# Design review: a minibinder for a Death-on-curing family protein

The target was a Death-on-curing family protein from Halobacteriales.

Target sequence: MVDESERDREIEVESEGIDEPWYPNPGDIVEIHDEVLEDDPKAEPGLKHRGDIEYAVDHIKHGHFGEGPETLHEKAYQLMRLIAANHPFVDGNKRTALASTMYFYFWNGYDLSYQEELESMLVLISIREDFIDPDVAVEYLDSIAEEFTAGEYLKLVTETFDLLLDVSENMTPDDENSG

Starting minibinder: MTAEELKEELKAEIEVAKALPDNDEKLEAYKAILRKLLEDYGEERFGVYRRAMIEVLGPDEYTEVYFGARR

Predicted complex (target, then binder):
Amino acid sequence: MVDESERDREIEVESEGIDEPWYPNPGDIVEIHDEVLEDDPKAEPGLKHRGDIEYAVDHIKHGHFGEGPETLHEKAYQLMRLIAANHPFVDGNKRTALASTMYFYFWNGYDLSYQEELESMLVLISIREDFIDPDVAVEYLDSIAEEFTAGEYLKLVTETFDLLLDVSENMTPDDENSG
Amino acid sequence: MTAEELKEELKAEIEVAKALPDNDEKLEAYKAILRKLLEDYGEERFGVYRRAMIEVLGPDEYTEVYFGARR
């Protein structure tokens, strides 16, 4: 496209490398699952359907057949949904869905913190995802995911935190047995 | 300087910091790069720094820098 507009060129330059999300690969999701299960000796390990993970990752990157999530929050919701609803693992699917989404946000400059409403949405996705209006879920994630400031980033480097602490403390093994 | 040009300059600096053998020195170098960016360009360019960091480090090392060693 040949566009002489100053605005169009600025938008094109800014979106070319900076605005493309950093995506997980399927191995990242499997490693996150292992991390989630480290704190739960009662959880049964195991990957049932790696293809579900591969589909989720491919879907948020490229969509399928001309359709797919476009914004970061749309991609985050689809990643969460496809793990929680499709149950690629023996145990820990809801926790892995949440943790994977938190890492996805974090790699892309956002903090998504645990909230009871977020866990309630995950439970519903895992049982009846068709009850969730995707646009409403995306708006919700947008409302609670907060972009890090530089000061917050400097603080994180100085004070090591456990990203998954809230998942470990709040999403017990009993919550995971529903899937 | 465009965001992309700045990103490439930051990546070069981050590569140097990443090569430091001591983890405390690496962390201090990453912070120094960010502080200088903020002095030169302000908060508006923070997103460029963050993107440069993950492009150089990859997701595992990027996460480890900010949340401690997990692997």

All structures and effects on binding described here were computed rather than measured, and they may be mistaken.

## Helix 4 and the surface around target Phe106

The first candidate carried F67I, in binder helix 4, where Phe67 had rested against target Phe106, Phe161 and Leu163. The swap was predicted to boost binding, and this design became the reference. Ile67 kept the same partners, so a branched aliphatic group may have fitted this hydrophobic patch better than a ring. Elsewhere, binder Leu34 gained target Tyr153, while binder Lys31 and Glu43 lost their hydrogen bonds to the target.

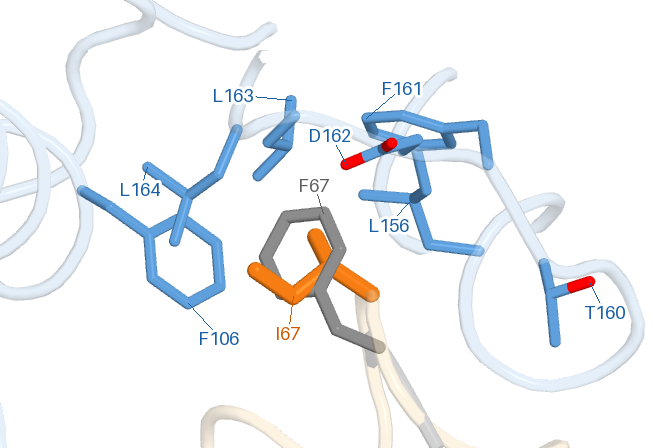
F67I beside target Phe106, Phe161 and Leu163, with the old side chain in gray, the new one in orange and target residues in blue. Each close-up shows one of several predicted models, with close polar atoms joined by dashes; some don't hold up in repeat predictions, and the text doesn't count them.

Next came L27D+E28Q+Y49E+Y66I. Binder Leu27 had touched target Val157, Glu28 had no regular partner, Tyr49 had grazed target Tyr153, and Tyr66 had lain against target Phe106, Tyr153 and Leu156. The predicted effect was strongly negative. The binder could not be placed reliably. Putting acids beside hydrophobic target residues was a plausible cause, though no single swap could be blamed.

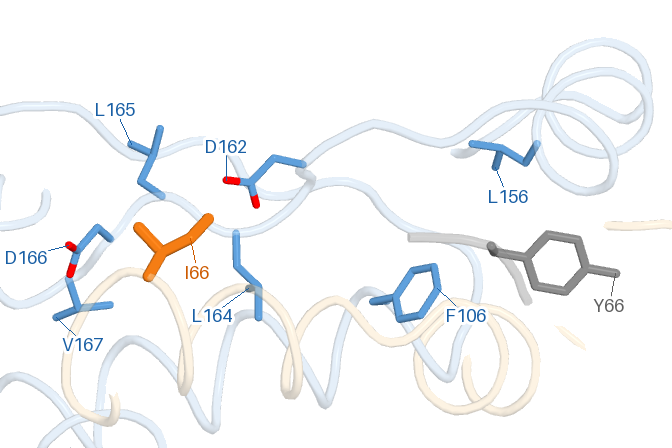
Y66I laid onto the reference pose, near target Phe106 and Leu156.

## Helix 3 and the region around target Trp22

R51F replaced a helix 3 arginine that had hydrogen-bonded to the backbone of target Glu20. By the model, this candidate was far less likely to bind. No dependable complex emerged. A phenyl ring cannot donate that hydrogen bond, and it probably suited this acidic target loop much less than a positive charge did.

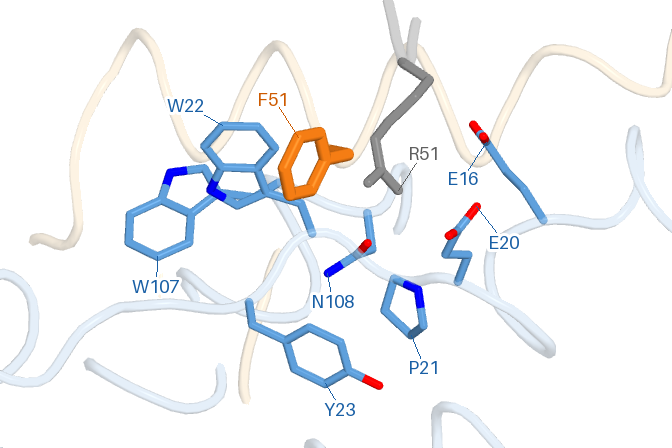
R51F laid onto the reference pose, with target Glu16, Glu20 and Trp22.

In I54M+P59M+Y66V, binder Ile54 and Pro59 had both leaned on target Trp22 and Trp107, and Tyr66 on target Phe106, Tyr153 and Leu156. The result was a much poorer predicted binder. Its position was uncertain, so the loss of the tyrosine ring could not be separated from the effect of flexible methionines beside the tryptophans.

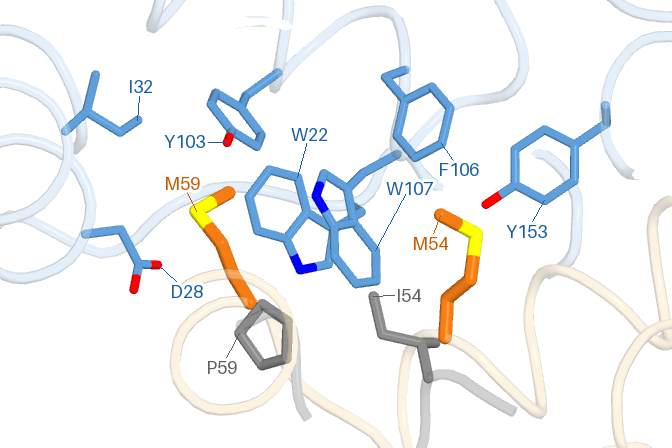
P59M and I54M with target Trp22, Tyr103 and Trp107.

## The helix 1 edge

A3Y enlarged a binder alanine that had only brushed target Glu14. Predicted binding was essentially unchanged, and the swap was not kept. Tyr3 lay against target Gly17 and Asp19 and hydrogen-bonded to the latter. Binder Lys7 also formed a salt bridge with that aspartate, but binder Glu4 came close to its negative charge, and binder Thr63 lost target Phe106. Gains and losses may have cancelled.

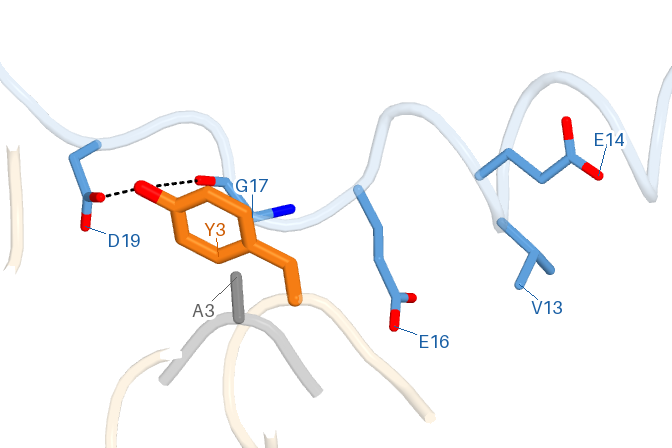
A3Y beside target Glu14, Gly17 and Asp19.

## Helices 3 and 4 around target Tyr153

T2K+F46D+Y62M altered a free loop residue and two binder aromatics. Phe46 had sat against target Thr149, Ala150 and Tyr153, while Tyr62 had met target Phe106 and Trp107 and both touched and hydrogen-bonded to Tyr153. The combination was predicted to diminish binding sharply. It gave no trustworthy arrangement, perhaps because it stripped two rings from an aromatic cluster and introduced a charge there.

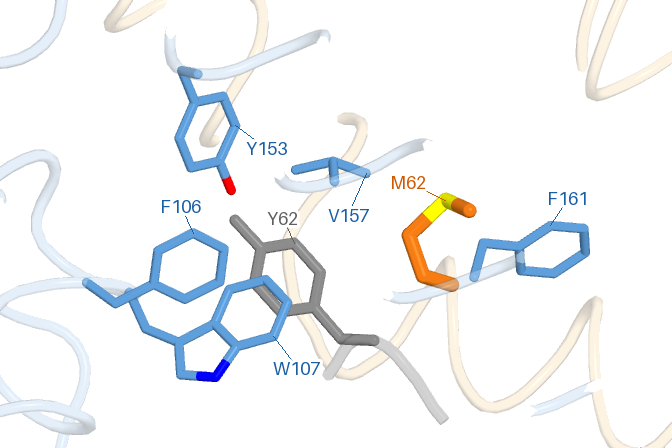
Y62M among target Phe106, Trp107 and Tyr153.

Another candidate combined R45A+V65L+Y66F. Binder Arg45 had skimmed target Glu14, Val65 had lightly touched target Leu156 and Val157, and Tyr66 had covered target Phe106, Tyr153 and Leu156. The model made this design much less likely to bind. The binder shifted: Phe66 kept only target Tyr153, Leu65 had no lasting partner, Ala45 just reached target Ile11, and Leu34 lost target Tyr153. The tyrosine hydroxyl may have helped orient its ring, but that swap was not tested alone.

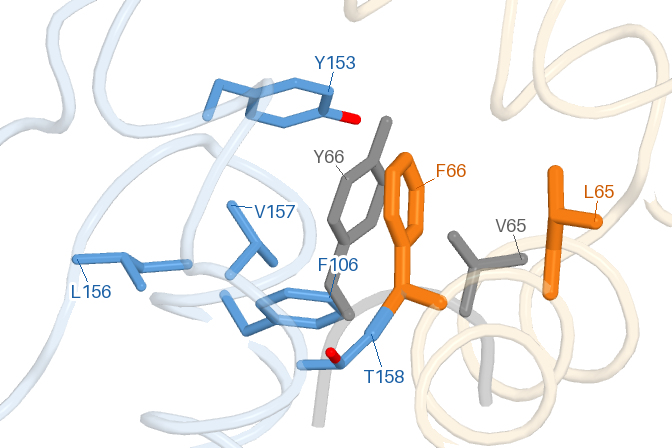
Y66F and V65L with target Phe106, Tyr153, Leu156 and Val157.

V65A shortened only the binder valine that had grazed target Leu156 and Val157. The predicted effect was large and negative. Ala65 made no stable contact, binder Tyr66 lost target Leu156, and binder Arg50 lost target Tyr153, although binder Glu43 regained target Ala150. The valine probably supported neighbouring packing more than its own light contacts suggested.

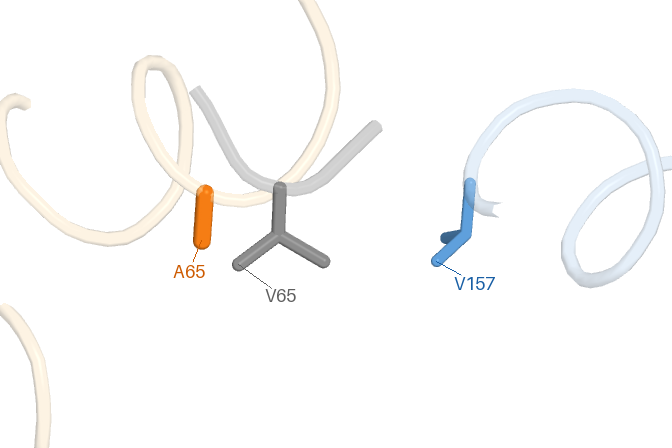
V65A next to target Val157.

With M1S+E44S+R50Q, the swaps fell on binder Met1, which had no regular partner, Glu44, which lay near the like-charged target Glu14, and Arg50. That arginine had hydrogen-bonded to the backbone of target Trp107 and rested on Asn108, Gly109 and Tyr153. This was a far poorer predicted binder. It docked differently, with Ser44 hydrogen-bonding to target Glu31 and Gln50 just reaching target Glu35. Losing the arginine's anchorage may have contributed to the move.

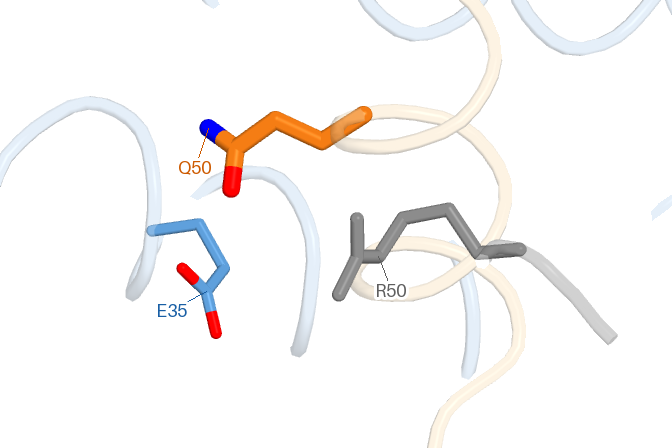
R50Q near target Glu35, with the old binder laid onto the new pose.

T2H+Y62I+V65F changed the unengaged binder Thr2 and two helix 4 residues. Tyr62 had joined target Phe106, Trp107 and Tyr153, and Val65 had bordered target Leu156 and Val157. Binding was predicted to diminish greatly, and no convincing placement was found. Removing one ring and its hydrogen bond while adding another a helical turn away may have spoiled the shape of this face.

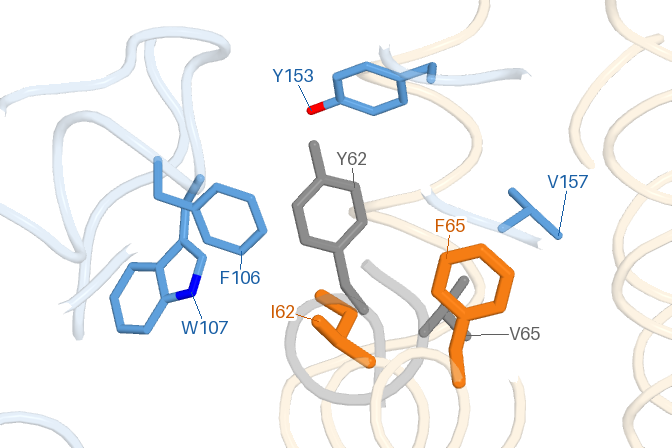
Y62I and V65F laid onto the reference pose, with target Phe106, Trp107, Tyr153 and Val157.

In M1L+Y49F+I54L+Y66M, binder Met1 had been free, Tyr49 at the edge of target Tyr153, Ile54 against target Trp22 and Trp107, and Tyr66 against target Phe106, Tyr153 and Leu156. The candidate was far less likely to bind, by the model. In a shifted pose, Phe49 settled on target Tyr153 and Leu54 kept both tryptophans, but Met66 lacked target Leu156 and binder Tyr62 lost its packing against target Tyr153. Preserving hydrophobic character was apparently not enough to preserve the fit.

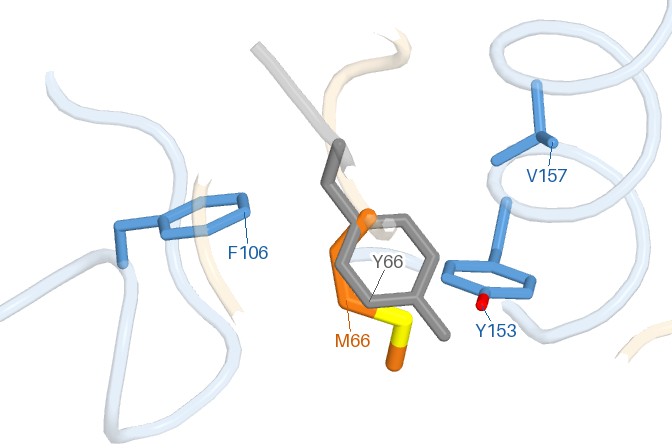
Y66M with target Phe106, Tyr153 and Val157, the old binder laid onto the new pose.

A3Y+L34R+R50M+Y66L reached across the binder's helices. Ala3 had brushed target Glu14, Leu34 had lain on target Tyr153 and Leu154, Arg50 had held the backbone of target Trp107, and Tyr66 had met target Phe106, Tyr153 and Leu156. The predicted effect was heavily negative, and the binding mode was unresolved. Since A3Y alone had been neutral, suspicion fell on the other swaps, which all altered residues touching target Tyr153.

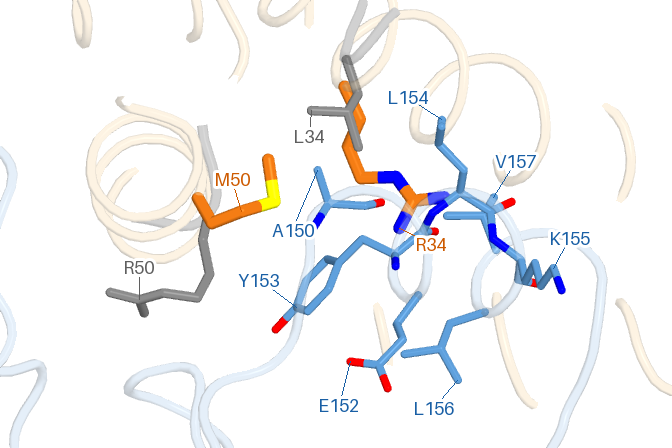
L34R and R50M laid onto the reference pose, near target Ala150, Tyr153 and Leu154.

R50I+T63N+Y66M replaced the same binder Arg50 and Tyr66, along with Thr63, which had touched target Tyr103 and Phe106 and hydrogen-bonded to Trp107. A much poorer predicted binder resulted, with no reliable pose to inspect. Isoleucine cannot reproduce the arginine's side-chain hydrogen bonding, which was one possible cost among several.

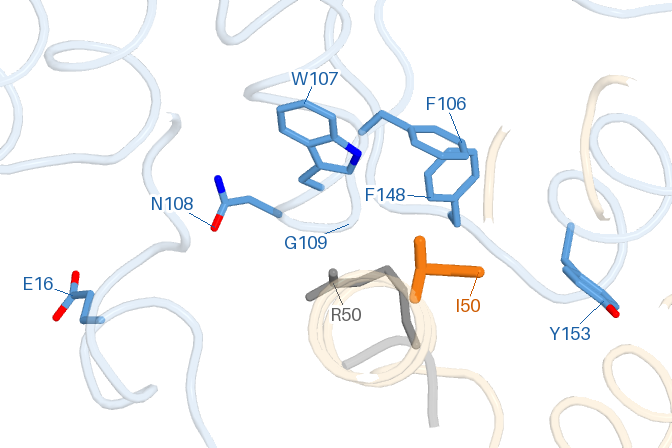
R50I beside target Trp107, Asn108, Gly109 and Tyr153.

Y66M was then made alone, removing the binder ring that had spanned target Phe106, Tyr153 and Leu156. It was predicted to diminish binding, so the F67I design remained the reference. Met66 kept target Phe106 and Tyr153 but lost Leu156, while binder Arg50 gained a hydrogen bond to the backbone of target Asn108. A flexible chain probably filled the site less well than tyrosine. The penalty was smaller than in either combination containing Y66M, suggesting that the accompanying swaps had added costs of their own.

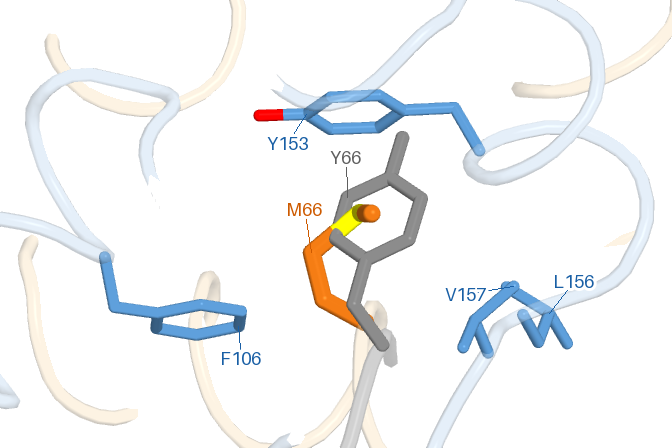
Y66M among target Phe106, Tyr153, Leu156 and Val157.

## The target tryptophans and the interface rim

E4R+D24M+I54A changed two binder acids with no regular target partner, plus Ile54, which had rested on target Trp22 and Trp107. The predicted effect was positive, and all three swaps entered the reference. The binder shifted, with Ala54 still against both tryptophans and neither Arg4 nor Met24 in steady contact. Binder Lys31 and Glu43 recovered hydrogen bonds to target Thr158 and the Ala150 backbone, respectively. Binder Arg50 lost packing with target Asn108 and Tyr153, and Pro59 left target Trp22. A smaller residue 54 may have let the helices reseat, and a less negative binder may have suited this acidic target, but neither effect was isolated.

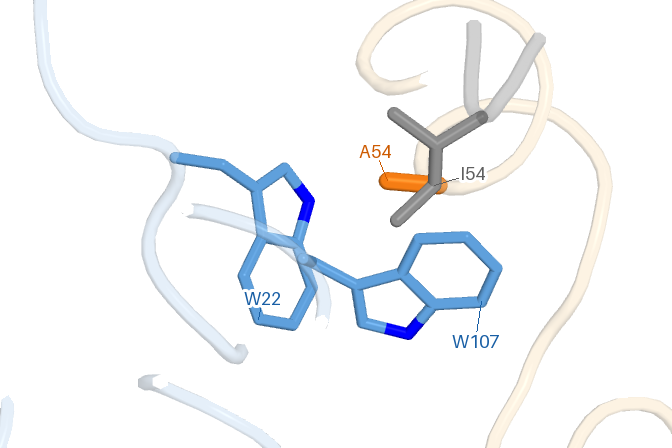
I54A beside target Trp22 and Trp107.

R35E+R45A+V65L+G68Y was built on that new reference. Binder Arg35 had grazed target Leu154 and Val65 had grazed target Phe161, while Arg45 and Gly68 had no lasting partners. By the model, the candidate was more likely to bind, and it became the reference. Binder Glu35 lay against target Leu154, Ala45 and Tyr68 just reached target Ile11 and Thr160, respectively, and Leu65 made no stable contact. Binder Met24 gained target Leu164, while Tyr62 lost target Trp107 and Tyr66 lost target Val157. These contacts did not clearly explain the gain. R45A+V65L had earlier fared badly alongside Y66F, so the accompanying swaps or the altered pose probably mattered.

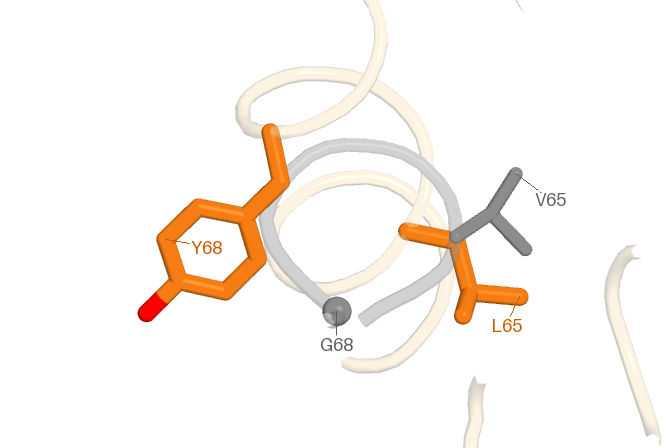
G68Y and V65L, with the old binder laid onto the new pose and no target residue near enough to be drawn.

## The whole interface

That candidate was the best overall and a far better predicted binder than the start. It carried E4R+D24M+R35E+R45A+I54A+V65L+F67I+G68Y, and its interface was modelled with confidence.

Final sequence: MTARELKEELKAEIEVAKALPDNMEKLEAYKAILEKLLEDYGEEAFGVYRRAMAEVLGPDEYTELYIYARR

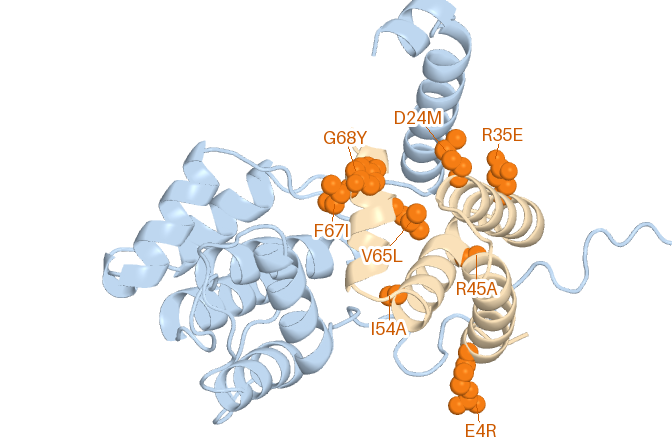
The final complex, with the target in pale blue, the binder in pale orange and side chains that differ from the start as orange spheres.

The predictions favored aromatic binder residues against target Phe106, Trp107 and Tyr153, supplied by Phe46, Tyr62 and Tyr66. Every candidate that replaced Tyr66 fared worse, though only methionine was tested alone, and the evidence for Phe46 and Tyr62 came from combined swaps. On binder helix 2, hydrophobic Met24, Leu27, Leu34 and Leu38 lined the target stretch from Ala150 to Leu164.

Polar binder residues framed this core in the final model. Arg50 bonded to the backbone of target Trp107, Arg51 to that of target Gly17 and Glu20, Lys31 to target Thr158, and Glu43 to the backbone of target Ala150. Isoleucine was preferred to phenylalanine at binder position 67. Alanine at 54 and leucine at 65 were favored only as parts of particular combinations.

The predictions argued against phenylalanine at binder position 51, alanine at 65 and methionine at 66. Less directly, they argued against replacing Arg50 or putting charges at binder positions 27, 34, 46 and 49. Extra contacts from position 3 brought no predicted benefit. Overall, they favored keeping the aromatic core and its arginine anchors while adjusting size and charge around them.